# Side-chain replacements in a minibinder against a Roadblock/LAMTOR2 domain protein

The target is a Roadblock/LAMTOR2 domain-containing protein from Sorangium. Its site is a mostly helical surface bordered by loops and a short stretch of strand.

Target sequence: MKPQQAPTDVPRDAVGRCLEEAAQGSGVRAVALAGEQGTLLGGAGGEEDLALLAALGAGCADRIAGYAELDELVDVVSGGDDFYATRLTVCDRTFYLASIGARIPRQHKVAAELGKILAPVLSA

Starting binder, 79 residues: MSERERQRYIRMLKRKIRRFKPIIARLERKKAGIQRELANGEAPDVEATTAELNFLKNAIAHAKSLLEKVKQALAEAEQ

A model of the two together, with the target as the first chain:
């Protein structure tokens, strides 16, 4: 089984801009899109924390692991702000959306826009 | 940056390091327990347990990477 490497052909900047635009005016301080394995695919906000935010989003949204230590990591990453994680289906594949401060609004619209961005990479 | 702001920043970085270290240590112990479970054939659901192990490996790796960045930032701030 091959380990998944960071996808170098994912349009990370386009994903980040999509998420930044969706977050405008919503109280979101940081947001990350994670692949099925928790790999950071793009995000906005505090960049050094985005990779961990993506990994936590994947773990917390589907409740793969429910450890108190994960809640503690979330608290350190969020600085005590609210943390949100949800599963998204994009192009029939599972992704995770994680945010600090507020939930990303209009997630169906966000998933549709991510589909346009990701479809070329996912169909190759 | 004022000396007051610098000392506040240093305290914040030290707090992050103090919090990260024991959290990572406890996650490493949980990971080792899961690895033992799989190796001993004791996992009731091998597929779910393997997914949990892979998640833990990923989360620990990223937490360690962030910890190293915080340590580097602290060393720079204290120079």
């Amino acid at each position: 089984m091959k380990p998944q490497q960071a996808p170098t052909d994912v349009p990370r900047d386009a994903v980040g801009r999509c998420l930044e635009e969706a977050a405008q005016g919503s109280g979101v301080r940081a947001v990350a899109l994670a692949g099925e394995q928790g790999t950071l695919l793009g995000g906005a906000g505090g960049e050094e924390d985005l990779a961990l935010l993506a990994a936590l989003g994947a773990g917390c949204a589907d409740r793969i692991a429910g450890y108190a230590e994960l809640d503690e990591l979330v608290d350190v990453v969020s600085g005590g702000d609210d943390f949100y994680a949800t599963r998204l289906t994009v192009c029939d594949r599972t992704f995770y959306l994680a945010s600090i401060g507020a939930r990303i609004p209009r997630q169906h619209k966000v998933a549709a826009e991510l589909g346009k961005i990701l479809a070329p990479v996912l169909s190759a | 940056m004022s000396e007051r702001e610098r000392q506040r920043y240093i305290r914040m970085l030290k707090r992050k390091i103090r919090r990260f270290k024991p959290i990572i240590a406890r996650l490493e112990r949980k990971k080792a327990g899961i690895q033992r479970e799989l190796a001993n054939g004791e996992a009731p659901d091998v597929e779910a347990t393997t997914a949990e192990l892979n998640f833990l490996k990923n989360a620990i790796a990223h937490a360690k990477s962030l910890l190293e960045k915080v340590k580097q930032a602290l060393a720079e701030a204290e120079q």

All structures and binding outcomes here are computational estimates, and none has been measured.

On the target, L52, A55, L70, L73, V76 and V77 provide nonpolar surface, a loop presents Y67, and E48, D49, E69, E72 and D75 supply negative charge. The binder meets this site with two helices. Its first helix lays F20 and I23 against target L73 and pairs R19 and R26 with acidic side chains. Its second helix makes contacts from E52 to L66. Each variant is made from, and compared with, the current lead, which at first is the starting binder.

Variant 1. R26Y is predicted to bind much more weakly. In the current lead, R26 on the binder's first helix lies against target E69 and forms salt bridges with E69 and E72. Tyrosine has no positive charge to offer these glutamates, which probably contributes to the loss. The variant cannot be placed reliably on the target, so its own contacts are unknown.

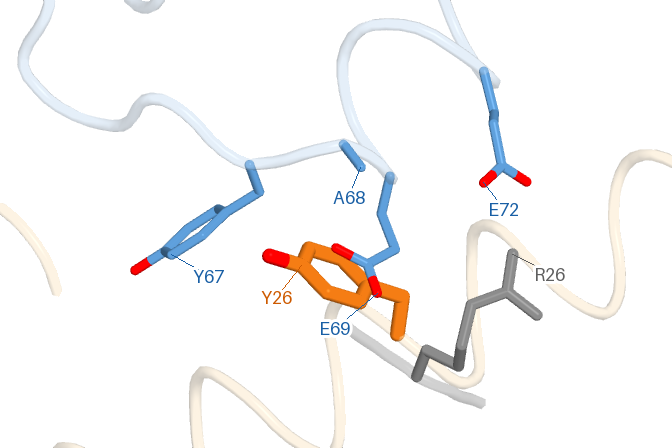
R26Y overlaid on the current lead's pose, with the old side chain gray, the new one orange, and target Y67, A68, E69 and E72 blue. Throughout, dashed lines are the polar contacts of just the one model drawn; only those that persist from model to model count as bonds in the text.

Variant 2. I23Y/A63H/L66Y gives a large predicted loss. Binder I23 normally rests against target E69, E72 and L73. On the second helix, binder A63 grazes target L52 and L73, and binder L66 meets target E48. Each replacement introduces a ring, so crowding is plausible, but there is no dependable model of the complex and no single replacement can be blamed.

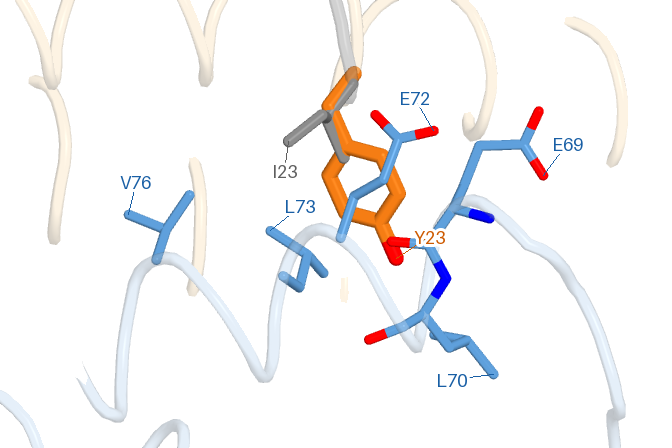
I23Y superimposed on the current lead's pose, near target E69, L70, E72, L73 and V76.

Variant 3. With R26H, predicted affinity decreases. Histidine is shorter than arginine and mostly uncharged at neutral pH, making it a poor partner for target E69 and E72. Its placement is uncertain, but the result again suggests that binder position 26 benefits from a long, positive side chain.

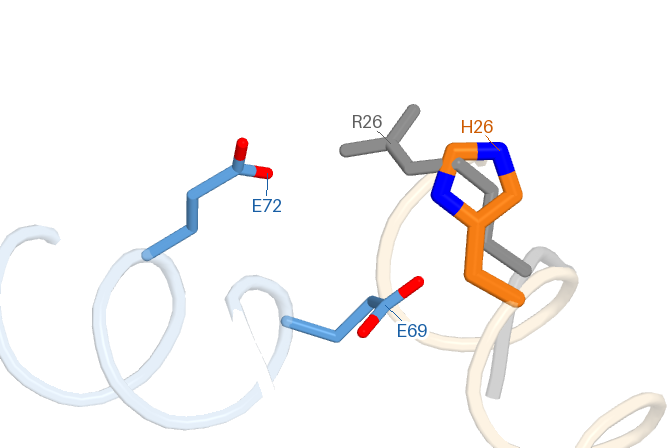
R26H beside target E69 and E72.

Variant 4. L27A/I34L/A59G is expected to bind far more weakly. In the current lead, binder L27 contacts target E69, while binder I34 and A59 only brush target Y67 and L52, respectively. Alanine at 27 removes packing surface, and glycine tends to destabilize a helix. Either could matter, though the replacements are not separated and the variant's binding geometry is unresolved.

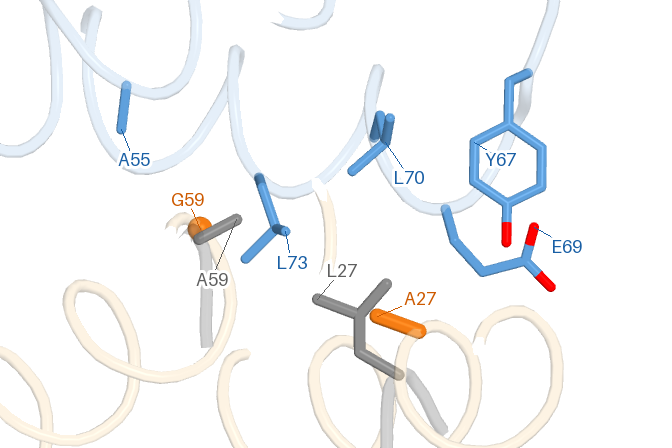
L27A and A59G with target A55, Y67, E69, L70 and L73.

Variant 5. K30N brings a predicted loss. Binder K30 extends from the first helix to lie against target Y67 and E69, a setting that suits a hydrocarbon stem with a positive tip. Asparagine probably lacks the reach and charge for this role, although no trustworthy pose is available to show it.

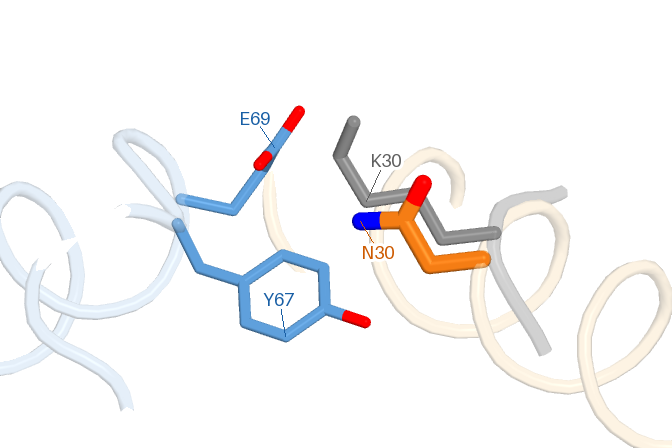
K30N next to target Y67 and E69.

Variant 6. A63R sharply decreases predicted affinity. The small binder alanine sits just within reach of target L52 and L73. Arginine would bring both bulk and charge to these leucines, a likely mismatch. This reading rests on the current lead's structure, since the variant has no well-defined bound position.

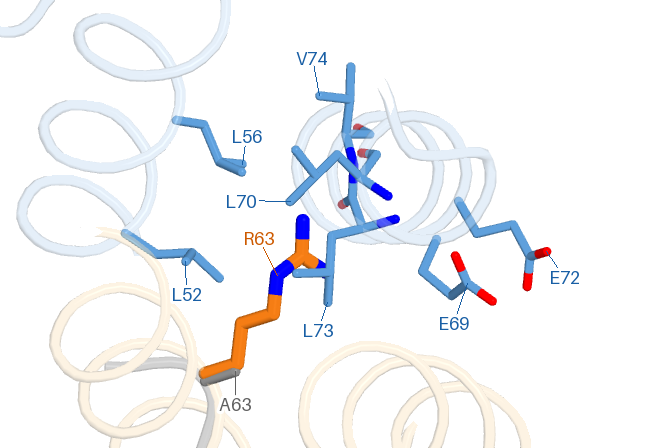
A63R overlaid on the current lead's pose, among target residues including L52, L56, L70 and L73.

Variant 7. I23N is predicted to bind more weakly. Binder I23 supplies nonpolar surface against target L73 and alongside E69 and E72, whose side chains have hydrocarbon stems despite their charged ends. A polar amide would presumably fit less well here, but where the asparagine ends up is unclear.

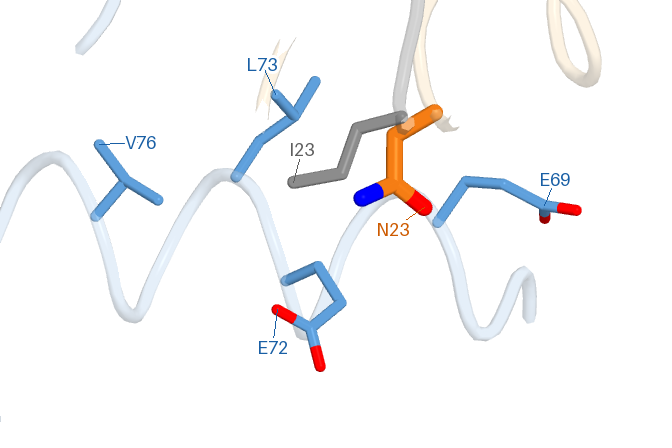
I23N with target E69, E72, L73 and V76.

Variant 8. For F55N/H62F/A63L, predicted affinity decreases. All three positions lie on the binder's second helix. F55 ordinarily covers target G59, A65 and L70, and H62 meets target A51 and L52. The variant gives up the ring at 55 and adds nonpolar bulk at 62 and 63. It yields no reliable pose, and these effects cannot be told apart.

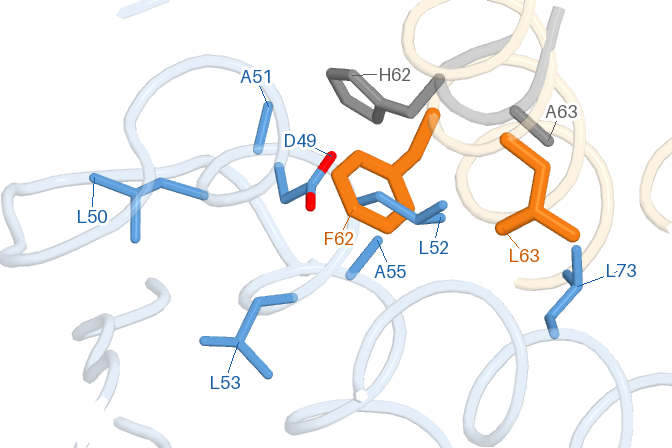
H62F and A63L superimposed on the current lead's pose, near target residues including A51, L52, A55 and L73.

Variant 9. L66Y is predicted to bind more tightly. Where the binder's leucine touched target E48, tyrosine lies against target D49, L52 and V77, and binder F20 also gains contact with V77. A broad ring with a polar tip seems well suited to this boundary between acidic and nonpolar surface. The result suggests that the loss in variant 2 involved its other replacements. L66Y is carried forward.

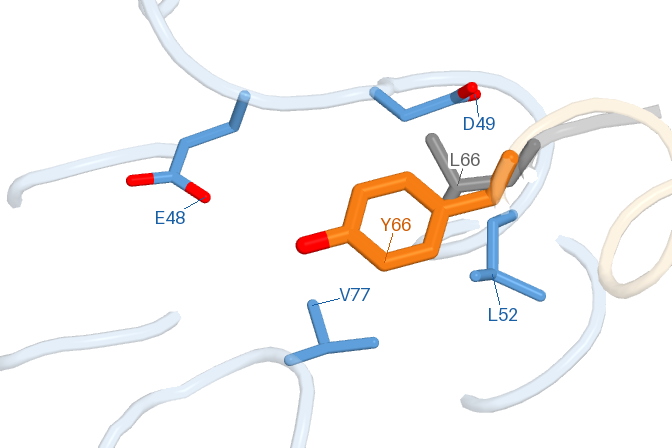
L66Y beside target E48, D49, L52 and V77.

Variant 10. H62Q produces a large predicted gain. Glutamine meets the same target residues as histidine, A51 and L52, while binder F55 picks up target Y67. A flexible amide may settle against this surface more easily than a rigid ring, but so modest a change in contacts does not explain the size of the gain. The current lead now carries H62Q/L66Y.

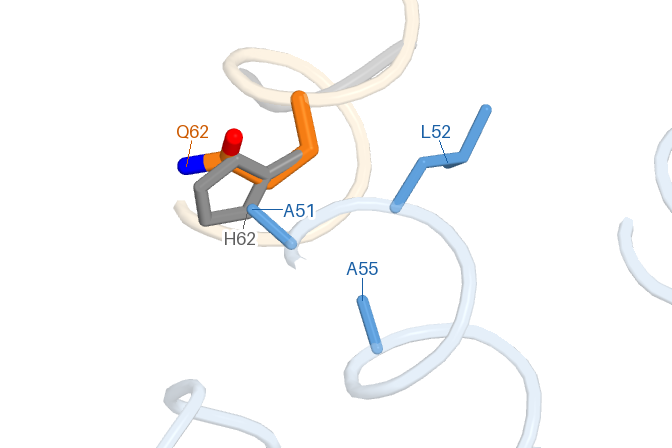
H62Q with target A51, L52 and A55.

Variant 11. F55W leaves predicted affinity about the same. Tryptophan keeps the contacts with target G59, I64, Y67 and L70 and adds a hydrogen bond to the backbone of target A55. Binder K30 gains a hydrogen bond to the target G66 backbone and a salt bridge with E69, and binder N54 reaches target Q37. However, binder F20 and Y66 lose target V77, which may offset these additions. The replacement is not kept.

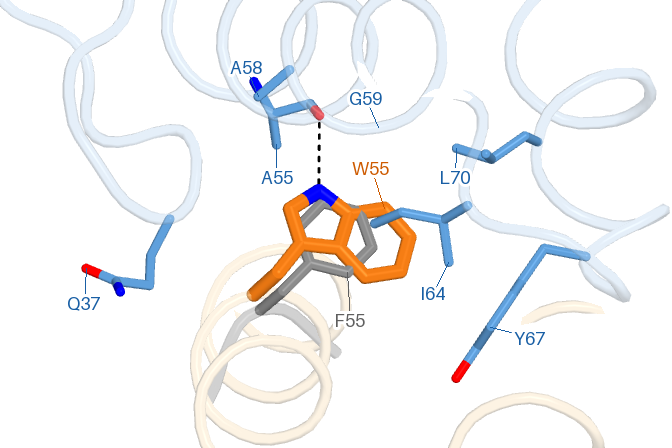
F55W among target Q37, A55, A58, G59, I64, Y67 and L70.

Variant 12. R26Y, now on the H62Q/L66Y background, is predicted to bind more weakly. The tyrosine rests against target Y67 and E69, but the salt bridges from position 26 to E69 and E72 disappear, and binder I23 and L27 lose touch with E69. A new salt bridge between binder R19 and target E72 apparently does not compensate. Aromatic packing seems a poor substitute for charge pairing here.

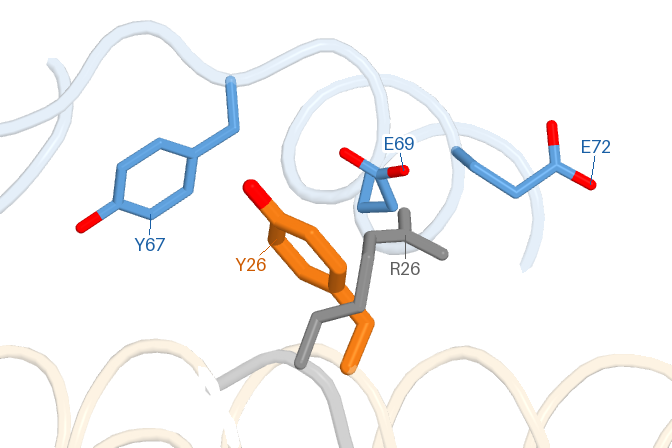
R26Y near target Y67, E69 and E72.

Variant 13. A51R/L56I/K69I causes a large predicted loss. On the binder, R51 finds no lasting partner where alanine skimmed target Q37, and I56 preserves the contact with target Y67. Binder I69 gives up the lysine's salt bridge with target D49 and makes no stable contact in its place. Binder Q62 gains target A55, while F20 and Y66 lose target V77. The missing salt bridge is a plausible cause, but it is not tested alone.

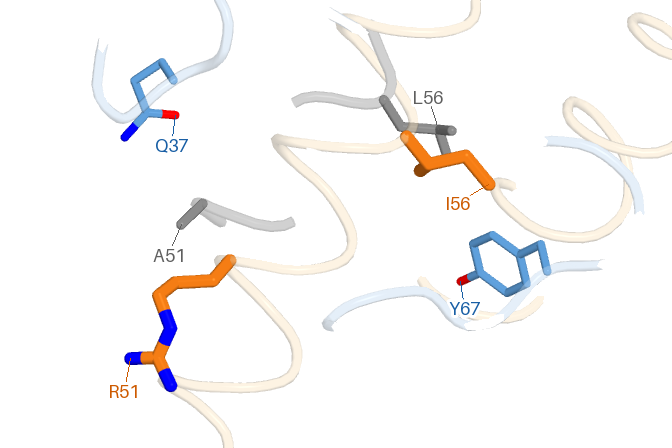
Binder replacements L56I and A51R with target Q37 and Y67.

Variant 14. With Q62W, predicted affinity decreases steeply. Binder Q62 fits against target A51 and L52, and a large, rigid indole may be too much for that space. The variant's bound arrangement is uncertain, but crowding would agree with the predicted preference for glutamine over histidine.

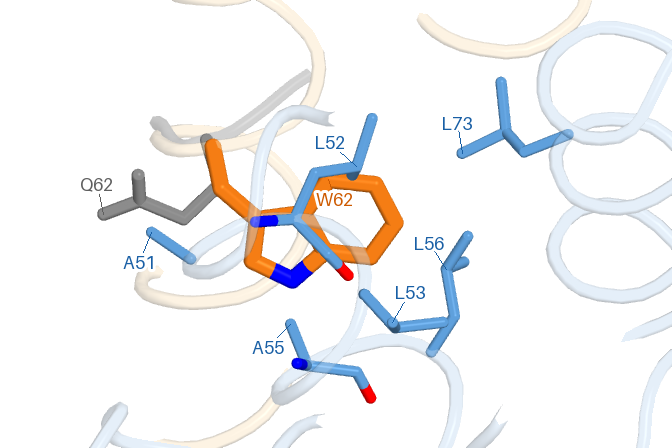
Q62W overlaid on the current lead's pose, near target A51, L52, L53, A55, L56 and L73.

Variant 15. Y66R is expected to bind much more weakly. Arginine forms salt bridges with target E48 and D49 but abandons the tyrosine's packing against D49, L52 and V77. Binder K16 and F20 also lose target V76 and V77, respectively. Covering the nonpolar patch appears to be worth more here than pairing charges, perhaps because water competes well for exposed charged groups.

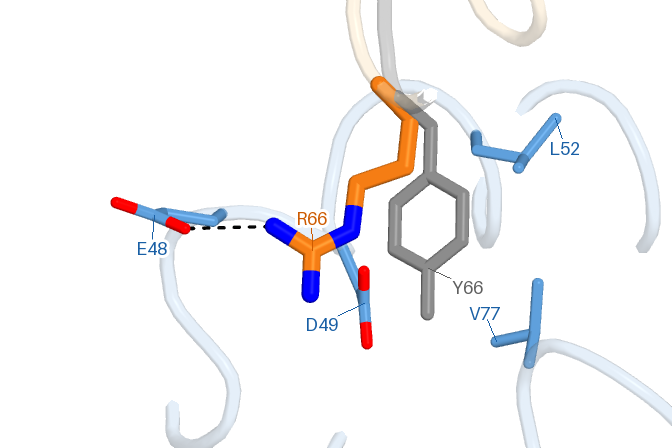
Y66R beside target E48, D49, L52 and V77.

Variant 16. A63L leads to a large predicted loss. Leucine packs against target L52 and L73, which alanine only grazed. Binder N58 gains a hydrogen bond to the target Q37 backbone, and binder Q62 reaches target A55. Yet binder K16 loses target V76, and F20 and Y66 lose target V77. Extra bulk at 63 may prop the neighboring interface open, consistent with the losses in every variant that enlarges this alanine.

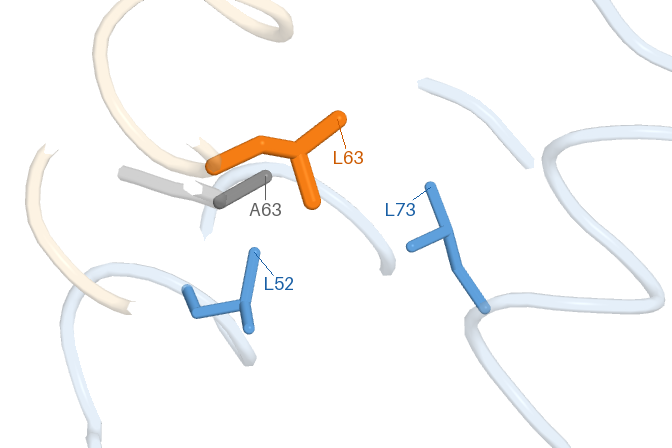
A63L with target L52 and L73.

Variant 17. R26Y/L27S/K30R greatly decreases predicted affinity. All three original residues on the binder's first helix contact target E69, with R26 also pairing with target E72 and K30 touching Y67. The variant keeps a positive charge at 30 but removes the charge at 26 and the nonpolar bulk at 27. Disruption around target E69 is a reasonable inference, though no convincing pose emerges.

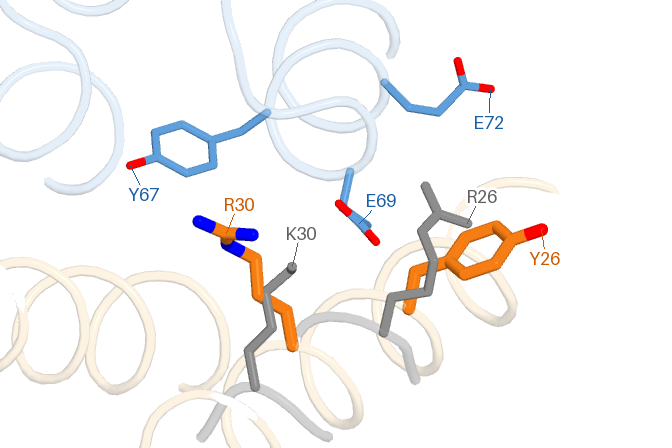
R26Y and K30R near target Y67, E69 and E72.

Variant 18. A59L increases predicted affinity. The binder's alanine hardly reached target L52 and A55, whereas leucine extends to target L73. Nearby, binder F55 gains target A55 and loses Y67. Leucine probably fills spare nonpolar space at 59, in contrast to the same replacement one helical turn away at 63. A59L joins H62Q/L66Y in the current lead.

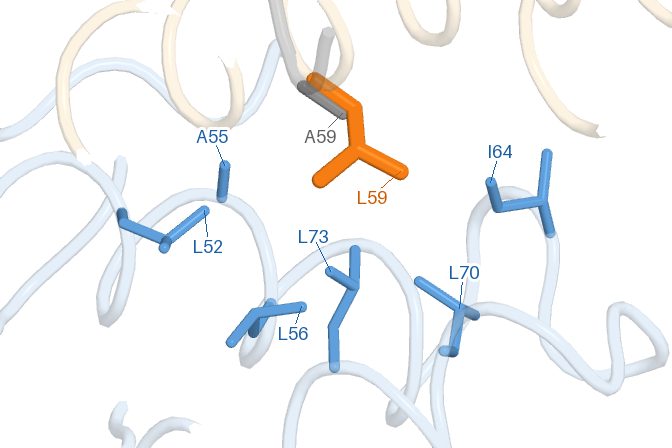
A59L among target L52, A55, L56, I64, L70 and L73.

Variant 19. F20L/A51S/F55W is predicted to bind more tightly. Binder L20 keeps target V76 but gives up L52, L73 and V77, and binder S51 remains marginal to the interface. Binder W55 retains target Q37, G59 and I64, trades A58 and R63 for Y67 and L70, and hydrogen-bonds to the A55 backbone. As in variant 11, binder K30 gains polar bonds to target G66 and E69, and binder N54 meets target Q37. Since F55W alone was neutral on an earlier background, the gain cannot be assigned to it. All three replacements are kept.

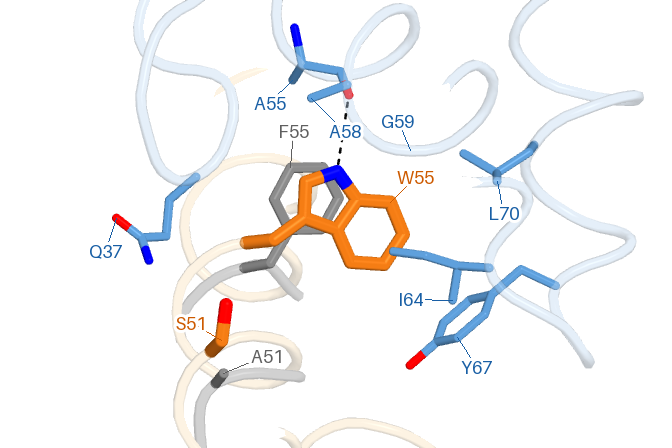
Binder replacements F55W and A51S with target Q37, A55, A58, G59, I64, Y67 and L70.

The best design overall is variant 19, which carries F20L/A51S/F55W/A59L/H62Q/L66Y. It is predicted to bind far more tightly than the starting binder, and its interface is modelled with confidence.

Final sequence: MSERERQRYIRMLKRKIRRLKPIIARLERKKAGIQRELANGEAPDVEATTSELNWLKNLIAQAKSYLEKVKQALAEAEQ

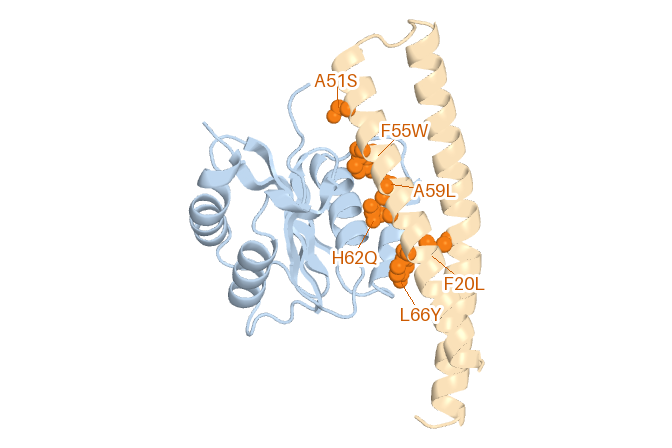
The final complex, with the target pale blue, the binder pale orange, and side chains that differ from the start shown as orange spheres.

The predictions favor a binder that covers this target's nonpolar surface and meets its acidic residues with long, positive side chains. On the first helix, that means R26 paired with target E69 and E72, and K30 reaching target G66, Y67 and E69. Nonpolar I23 sits against target L73, with binder L20 and L27 packing on either side. Binder R19 and K69 add salt bridges to target D75 and D49, respectively, although neither is tested alone.

On the second helix, the predictions favor leucine at 59 against target A55, L56 and L73, glutamine at 62 against target A51 and L52, and tyrosine at 66 across target D49, L52 and V77. Binder position 55 accommodates either phenylalanine or tryptophan near target G59 and I64, while position 63 does best as alanine. The changes to avoid, by these predictions, are removing the charge at binder position 26, placing a short polar residue at 23 or 30, putting a bulky ring at 62, enlarging 63, and exchanging the ring at 66 for a positive charge.